Minibinder variants against a putative Fis-like DNA-binding protein

The target was a putative Fis-like DNA-binding protein from Gammaproteobacteria.

Target sequence: MNTEALLRKVEPVTDSSEQNNLLTPSESSQTLRDSVEKALQNYFDHLDGQPVVDIYDMVLSEVEAPLLETVMKYTRDNQTKASIVLGLNRGTLRKKLKQYGML

Starting binder sequence: SRLELIRQLLEELVEAAGNPGVPDEEIEARIDRITEQMYELSEEMVARDPSYRPLAEELGPILNQVSAAADEGNYDRAIELLEEILAKLEAAQ

Predicted structure:
């Protein structure tokens, strides 16, 4: 199962709306939603008949890992601040960080 | 004051952690609340006087250790670390 092909970033990516979508991509005015949809469409279009199973966790992890990585960089590895920024309790944040090898 | 609230919450945590009738989930929630208050106090201090930034940055790693101790169920260790942070915040008054 090829995670990179599933979620390759769609380019170009530009900022669009600040207030209603903190995750706005850069120049294309694409939202994160648009980028995920395009990546999945591209992935499905290139399967060549191969079966695909269990993509739910795969897709979510492709978004969640960079979210966690970026927020941890933003907070300079401050887990308390990161939990506040993400809106996750401390235990949940640490569990996810361990899951992705960031702890 | 936020410092007085933190002191009170820490006293309540110590009492809760010594009571076998208090579930771990509640003890962990009390720890989480104190760490949030400590983070917020440190940010209030920096907003008032940027020279507090080194102190605020020093607290981050200690707060991470509190979280690690809480994950392990080592509440005595978590409390020791919280008391260390409180002492640092009080000294910076």
């Amino acid at each position: 199962m090829n995670t990179e092909a599933l979620l390759r970033k769609v380019e170009p990516v530009t900022d669009s709306s600040e207030q209603n979508n903190l995750l706005t991509p850069s120049e294309s005015s694409q939202t994160l939603r648009d980028s995920v949809e395009k990546a999945l469409q591209n992935y499905f279009d290139h399967l060549d008949g191969q079966p695909v199973v269990d993509i739910y966790d795969m897709v979510l992890s492709e978004v969640e890992a960079p979210l966690l990585e970026t927020v941890m960089k933003y907070t300079r590895d401050n887990q308390t601040k990161a939990s506040i920024v993400l809106g996750l309790n401390r235990g949940t944040l640490r569990k996810k960080l361990k899951q992705y090898g960031m702890l | 004051s936020r410092l007085e609230l933190i002191r009170q919450l820490l006293e309540e945590l110590v009492e809760a952690a010594g009571n076998p009738g208090v579930p771990d989930e509640e003890i962990e929630a009390r720890i989480d609340r104190i760490t949030e208050q400590m983070y917020e106090l440190s940010e209030e201090m920096v907003a008032r006087d940027p020279s507090y930034r080194p102190l605020a940055e020093e607290l981050g790693p200690i707060l991470n250790q509190v979280s690690a101790a809480a994950d392990e169920g080592n509440y005595d260790r978590a409390i020791e670390l919280l008391e260390e942070i409180l002492a640092k915040l009080e000294a910076a008054q």

All structures and binding effects described here came from computation, and none was measured.

1. The first variant carried E40F, in helix 2 of the binder, where the glutamate had no steady contact with the target. It was predicted to be affinity-enhancing relative to the starting binder. F40 rested against target I84, so the gain probably came from covering a hydrophobic side chain with an aromatic ring. This variant became the parent sequence, the best design so far and the basis for further mutations.

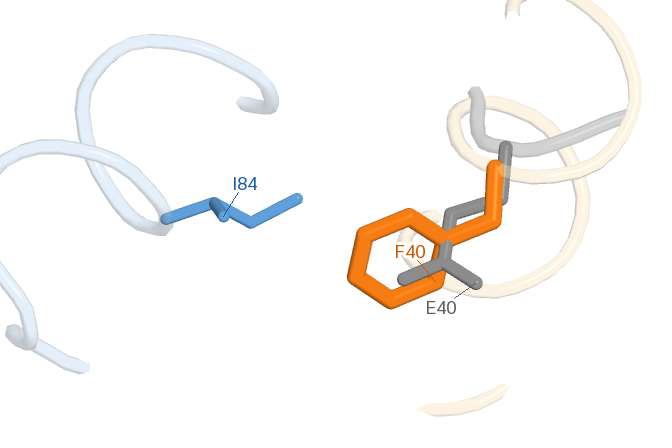
E40F beside target I84, with the old side chain in gray, the new one in orange and the target in blue. Here and below, any dashes link polar atoms that lie close in one sampled model; the description keeps to bonds found in a majority of the models.

2. D32E+D71W changed two binder aspartates. D32, in helix 2, lay against target R90 in a salt bridge, while D71, in helix 3, leaned on target R94 and paired with both R94 and K98. Relative to the parent sequence, the mutations made the predicted interaction far weaker. The binder could not be placed reliably on the target. Trading a carboxylate for a bulky indole beside basic residues was a plausible cause, although the longer acid at position 32 may also have contributed.

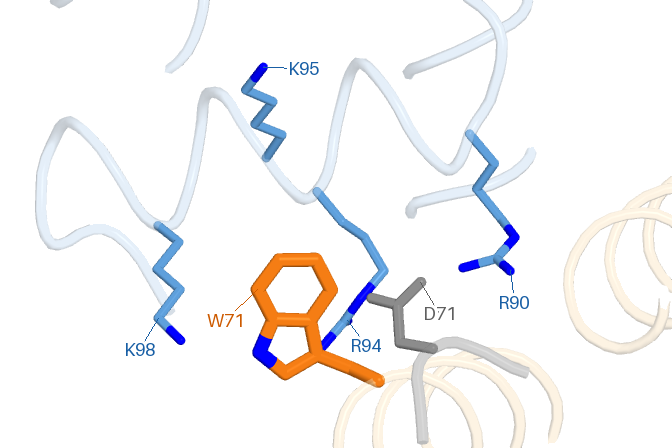
D71W with target R90, R94, K95 and K98.

3. Y39G removed a helix 2 side chain that sat against target K81 and I84. The binder bearing Y39G underperformed the parent sequence by a wide margin in predicted binding, and no dependable model of the complex emerged. Glycine offers no side chain to cover that surface and also tends to destabilize helices, and either effect could have accounted for the loss.

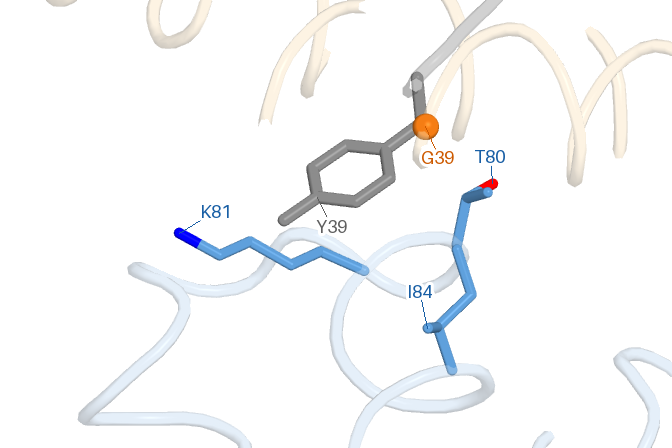
Y39G with target T80, K81 and I84.

4. Next came T35L, in helix 2, where the threonine only grazed target T80. Relative to the parent sequence, the computed affinity was raised. L35 made just marginal contact with target T80 and R90, so the contacts did little to explain the gain. Leucine is more hydrophobic than threonine and better suited to a helix, which may have steadied this part of the binder. T35L was carried forward with E40F.

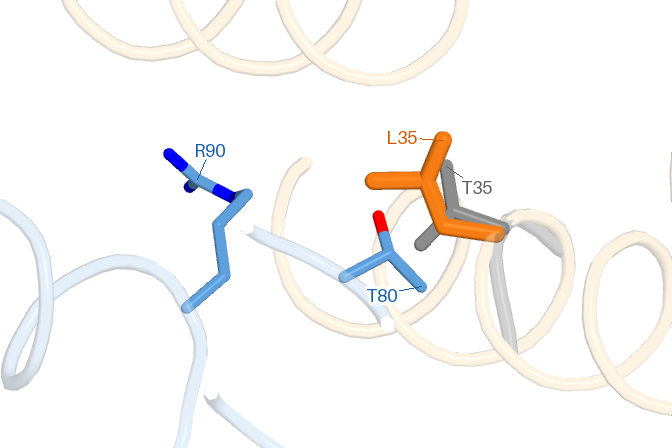
T35L with target T80 and R90.

5. S67T+A68I altered neighboring residues in helix 3. S67 lay against target R90 and made a backbone hydrogen bond with it, while A68 brushed target R94. The variant was predicted to be strongly affinity-lowering. T67 pressed against target R90 and R94 but lacked the hydrogen bond, and I68 still hardly reached R94. Two beta-branched side chains may have fitted poorly in this stretch of helix, though their effects were not separated.

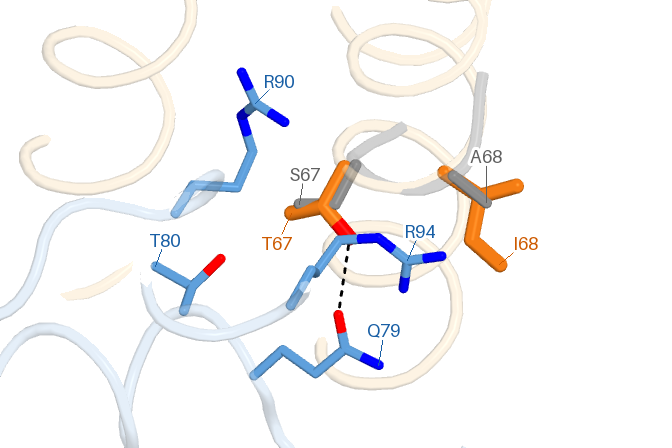
S67T+A68I with target Q79, T80, R90 and R94.

6. S67Q changed the serine alone, placing a longer polar side chain where it had met target R90. The mutation made the modelled interaction far weaker than that of the parent sequence. No reliable bound arrangement was found, leaving no new contacts to inspect. One reading was that helix 3 approached the target too closely here to accommodate glutamine.

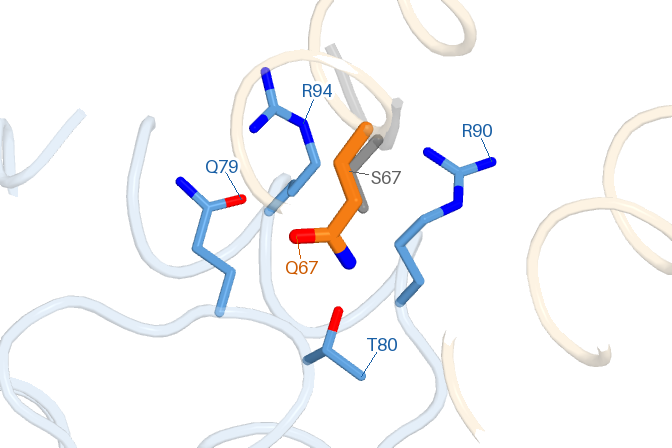
S67Q with target Q79, T80, R90 and R94.

7. S67Y put an aromatic ring in place of the same serine beside target R90. In predicted binding, this variant fell far short of the parent sequence. Its position on the target was again uncertain. Tyrosine retains a hydroxyl but holds it much farther from the backbone, and the result was consistent with a shortage of room.

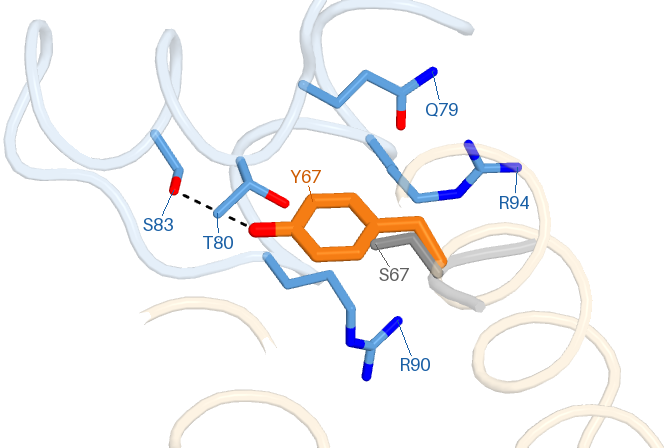
S67Y with target Q79, T80, S83, R90 and R94.

8. Y39L exchanged the helix 2 tyrosine that contacted target K81 and I84 for an aliphatic residue. The expected affinity was neither clearly raised nor lowered. L39 settled against target T80 and K81, and binder E43 gained a salt bridge with target K81. Set beside Y39G, this suggested that the position needed nonpolar bulk but could do without a ring. The parent sequence kept its tyrosine.

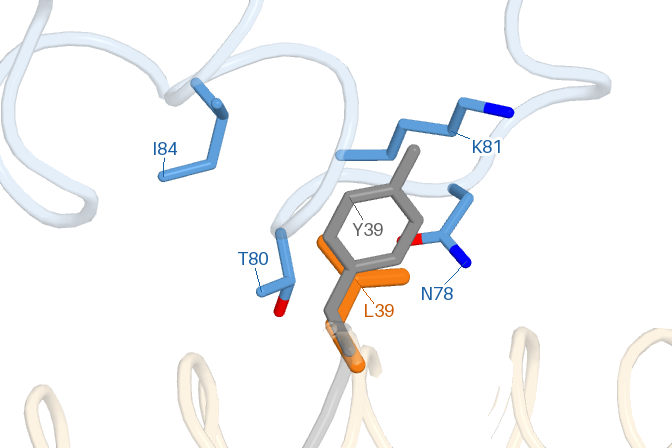
Y39L with target N78, T80, K81 and I84.

9. S67Y+A68D replaced the serine that contacted target R90 with tyrosine, and the alanine at the edge of target R94 with aspartate. The variant was computed to be strongly affinity-lowering, and it gave no trustworthy bound structure. Because S67Y had caused a large loss alone, the tyrosine was probably enough to explain this one, and little could be inferred about the aspartate.

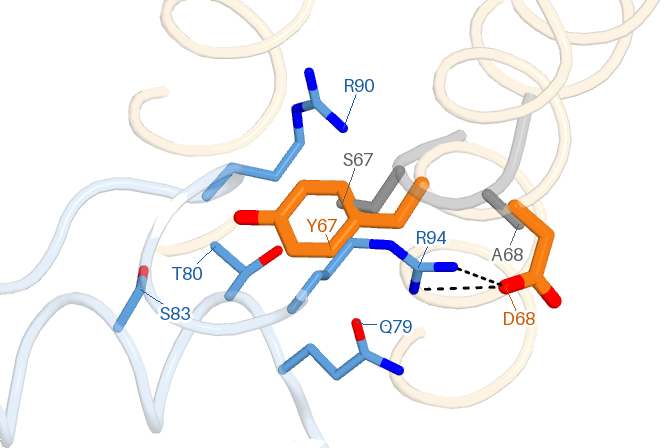
S67Y+A68D with target Q79, T80, S83, R90 and R94.

10. Y39L+A68D combined mutations in helices 2 and 3. In the parent sequence, Y39 lay against target K81 and I84, and A68 skimmed target R94. The pair made the predicted interaction stronger. D68 formed a salt bridge with target R94, which also came to rest against binder S67. As before, L39 met target T80 and K81, and binder E43 paired with K81. Since Y39L alone had been about neutral, the added charge pair at position 68 was the likely source of the gain. Both mutations were kept.

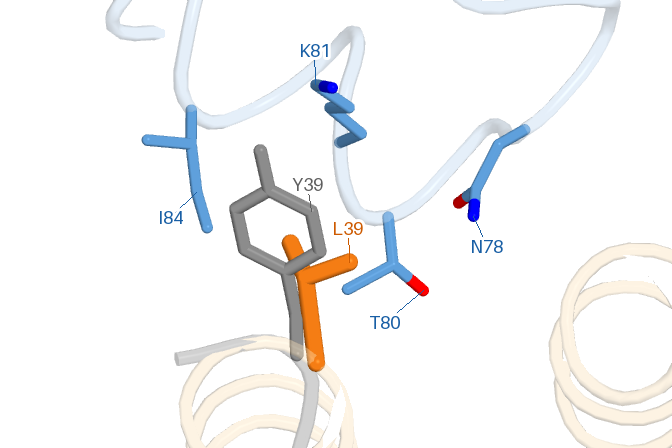
Y39L, from the double variant, with target N78, T80, K81 and I84.

11. E36R reversed the charge of a helix 2 residue that had only glancing contact with target T80 and I84. The binder bearing E36R was predicted to perform like the parent sequence. R36 remained just as peripheral to those two residues, suggesting that the sign of the charge mattered little here. The mutation was not carried forward.

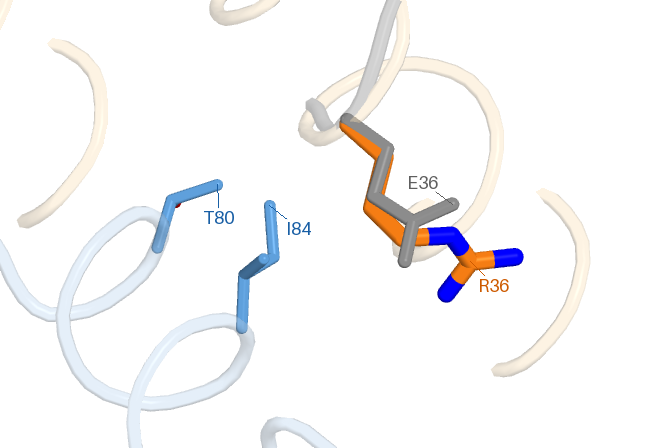
E36R with target T80 and I84.

12. D32F+D71Q removed two negative charges. D32 had been nestled against target R90 in a salt bridge, and D71 had paired with target R90, R94 and K98 while lying along R94. Relative to the parent sequence, the computed affinity was sharply lowered, and the complex could not be modelled with confidence. Neither replacement could form a salt bridge with this basic patch, which probably explained the loss, although the share due to each remained unknown.

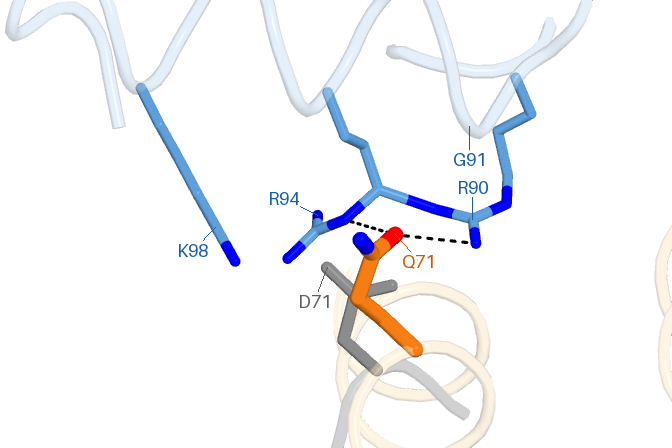
D71Q with target R90, G91, R94 and K98.

13. E36P+L63M changed two residues at the fringe of the interface. E36, in helix 2, grazed target T80 and I84, and L63, in helix 3, grazed target N78 and T80. The variant was predicted to be affinity-enhancing. P36 and M63 kept the same faint contacts. Elsewhere, binder S67 gained a hydrogen bond to target R90, while binder D71 lost its salt bridge with R90 and its close fit against target R94. These shifts did not clearly explain the gain, particularly as proline usually disturbs a helix. Neither mutation could be credited alone, and both entered the parent sequence.

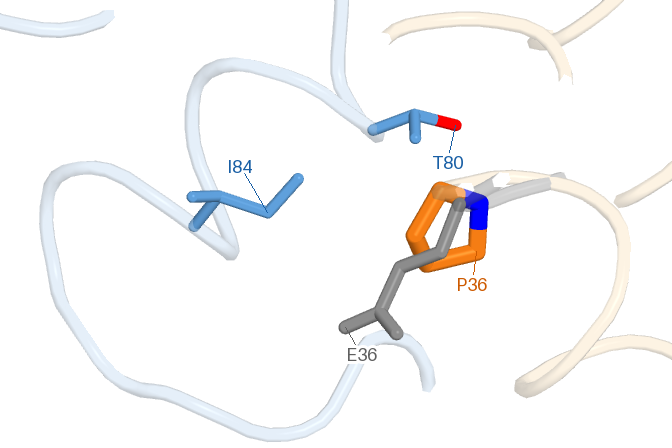
E36P with target T80 and I84.

14. S67E introduced an acid where the serine now hydrogen-bonded to target R90 and rested against target R94. Relative to the parent sequence, it made the modelled interaction weaker. E67 contacted both arginines and formed a salt bridge with R90, and binder D71 regained its fit against R94. The favorable charge may have partly offset the cost of a larger side chain, which would explain a milder loss than with glutamine or tyrosine. Serine was retained.

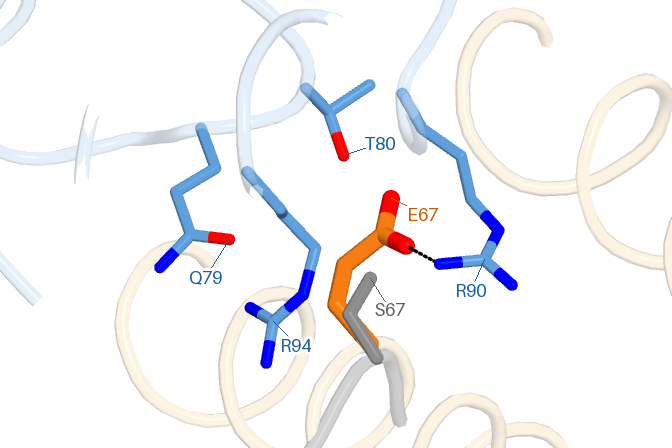
S67E with target Q79, T80, R90 and R94.

15. N64Y replaced a helix 3 asparagine that hydrogen-bonded to the backbone of target D77 and Q79 and lay against Q79. The binder bearing N64Y greatly underperformed the parent sequence in predicted binding. No credible placement on the target was obtained. The compact amide can both donate and accept hydrogen bonds, and a tyrosine probably could not reproduce that fit where the target's loop entered a helix.

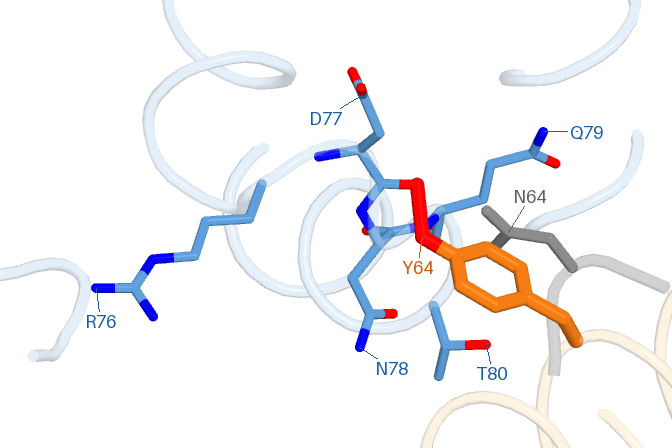
N64Y with target R76, D77, N78, Q79 and T80.

16. L35S put a small polar residue in place of the helix 2 leucine that lightly touched target T80 and R90. The expected affinity was lowered relative to the parent sequence. S35 brushed only T80. Binder M63 settled onto target T80, binder S67 traded its hydrogen bond with target R90 for simple contact, and binder D71 regained a salt bridge with R90. Leucine had now ranked above both threonine and serine, supporting an indirect role for its nonpolar bulk or helical preference, and it stayed.

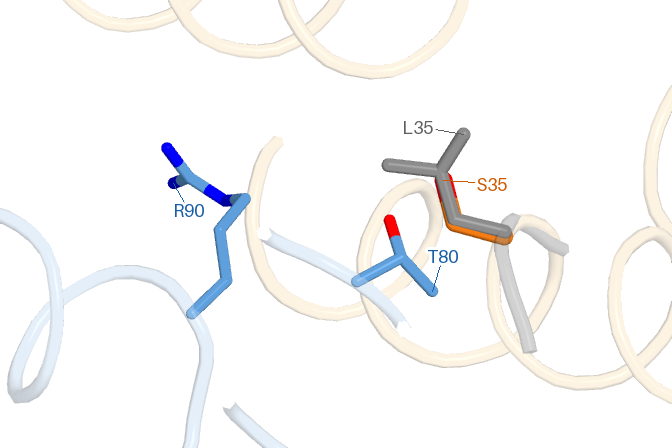
L35S with target T80 and R90.

17. N64S shortened the side chain that bonded to the backbone of target D77 and Q79, while keeping it polar. The variant was predicted to be strongly affinity-lowering. S64 made only faint contact with target D77, Q79 and R94, and the hydrogen bonds were gone, although binder M63 moved against target T80. Together with N64Y, this suggested that the site required both the reach and the bonding pattern of asparagine.

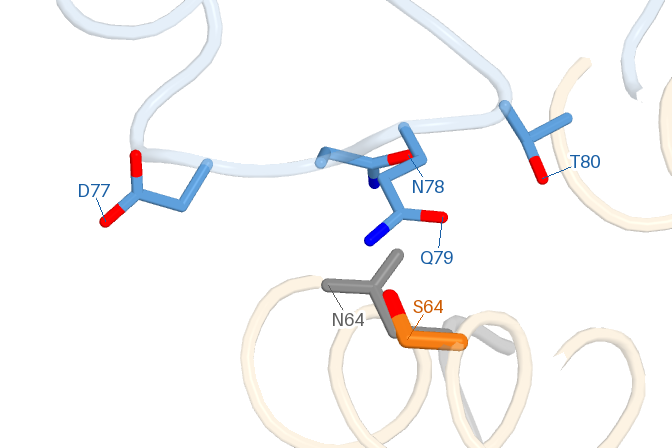
N64S with target D77, N78, Q79 and T80.

The best design overall was variant 13, which carried T35L+E36P+Y39L+E40F+L63M+A68D. Its predicted binding was far better than that of the starting binder, and its interface was modelled with confidence.

Final binder sequence: SRLELIRQLLEELVEAAGNPGVPDEEIEARIDRILPQMLFLSEEMVARDPSYRPLAEELGPIMNQVSDAADEGNYDRAIELLEEILAKLEAAQ

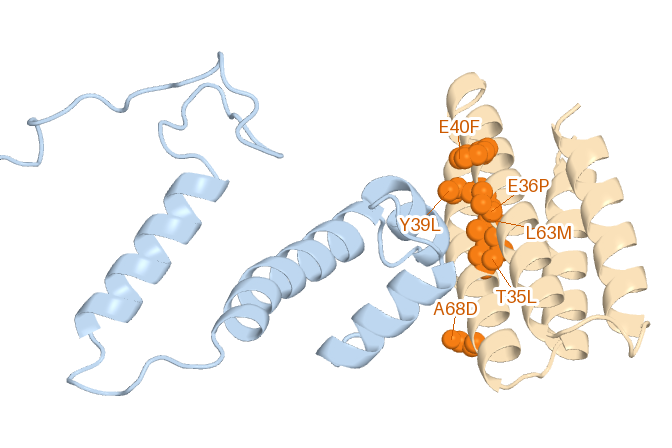
The final complex, with the target in pale blue, the binder in pale orange and the side chains that differ from the start as orange spheres.

The predictions favored a binder that met the target's basic residues with acids. Binder E28 and D32 paired with target R90, D68 with target R94, D71 with target R94 and K98, E43 with target K81, and E57 with target R76. D32 also hydrogen-bonded to target N89. In helix 3, two compact polar residues were preferred over every replacement tried: N64, which bonded to the backbone of target D77 and Q79, and S67, beside target R90 and R94.

Along helix 2, the predictions favored nonpolar bulk facing target T80, K81 and I84, with leucine or tyrosine at position 39 and phenylalanine at 40, supported by leucine at 35. P36 and M63 were favored as a pair, for unclear reasons. The changes to avoid were enlarging S67, even with a complementary charge, replacing N64, putting glycine at 39 or a small polar residue at 35, and altering D32 and D71 together.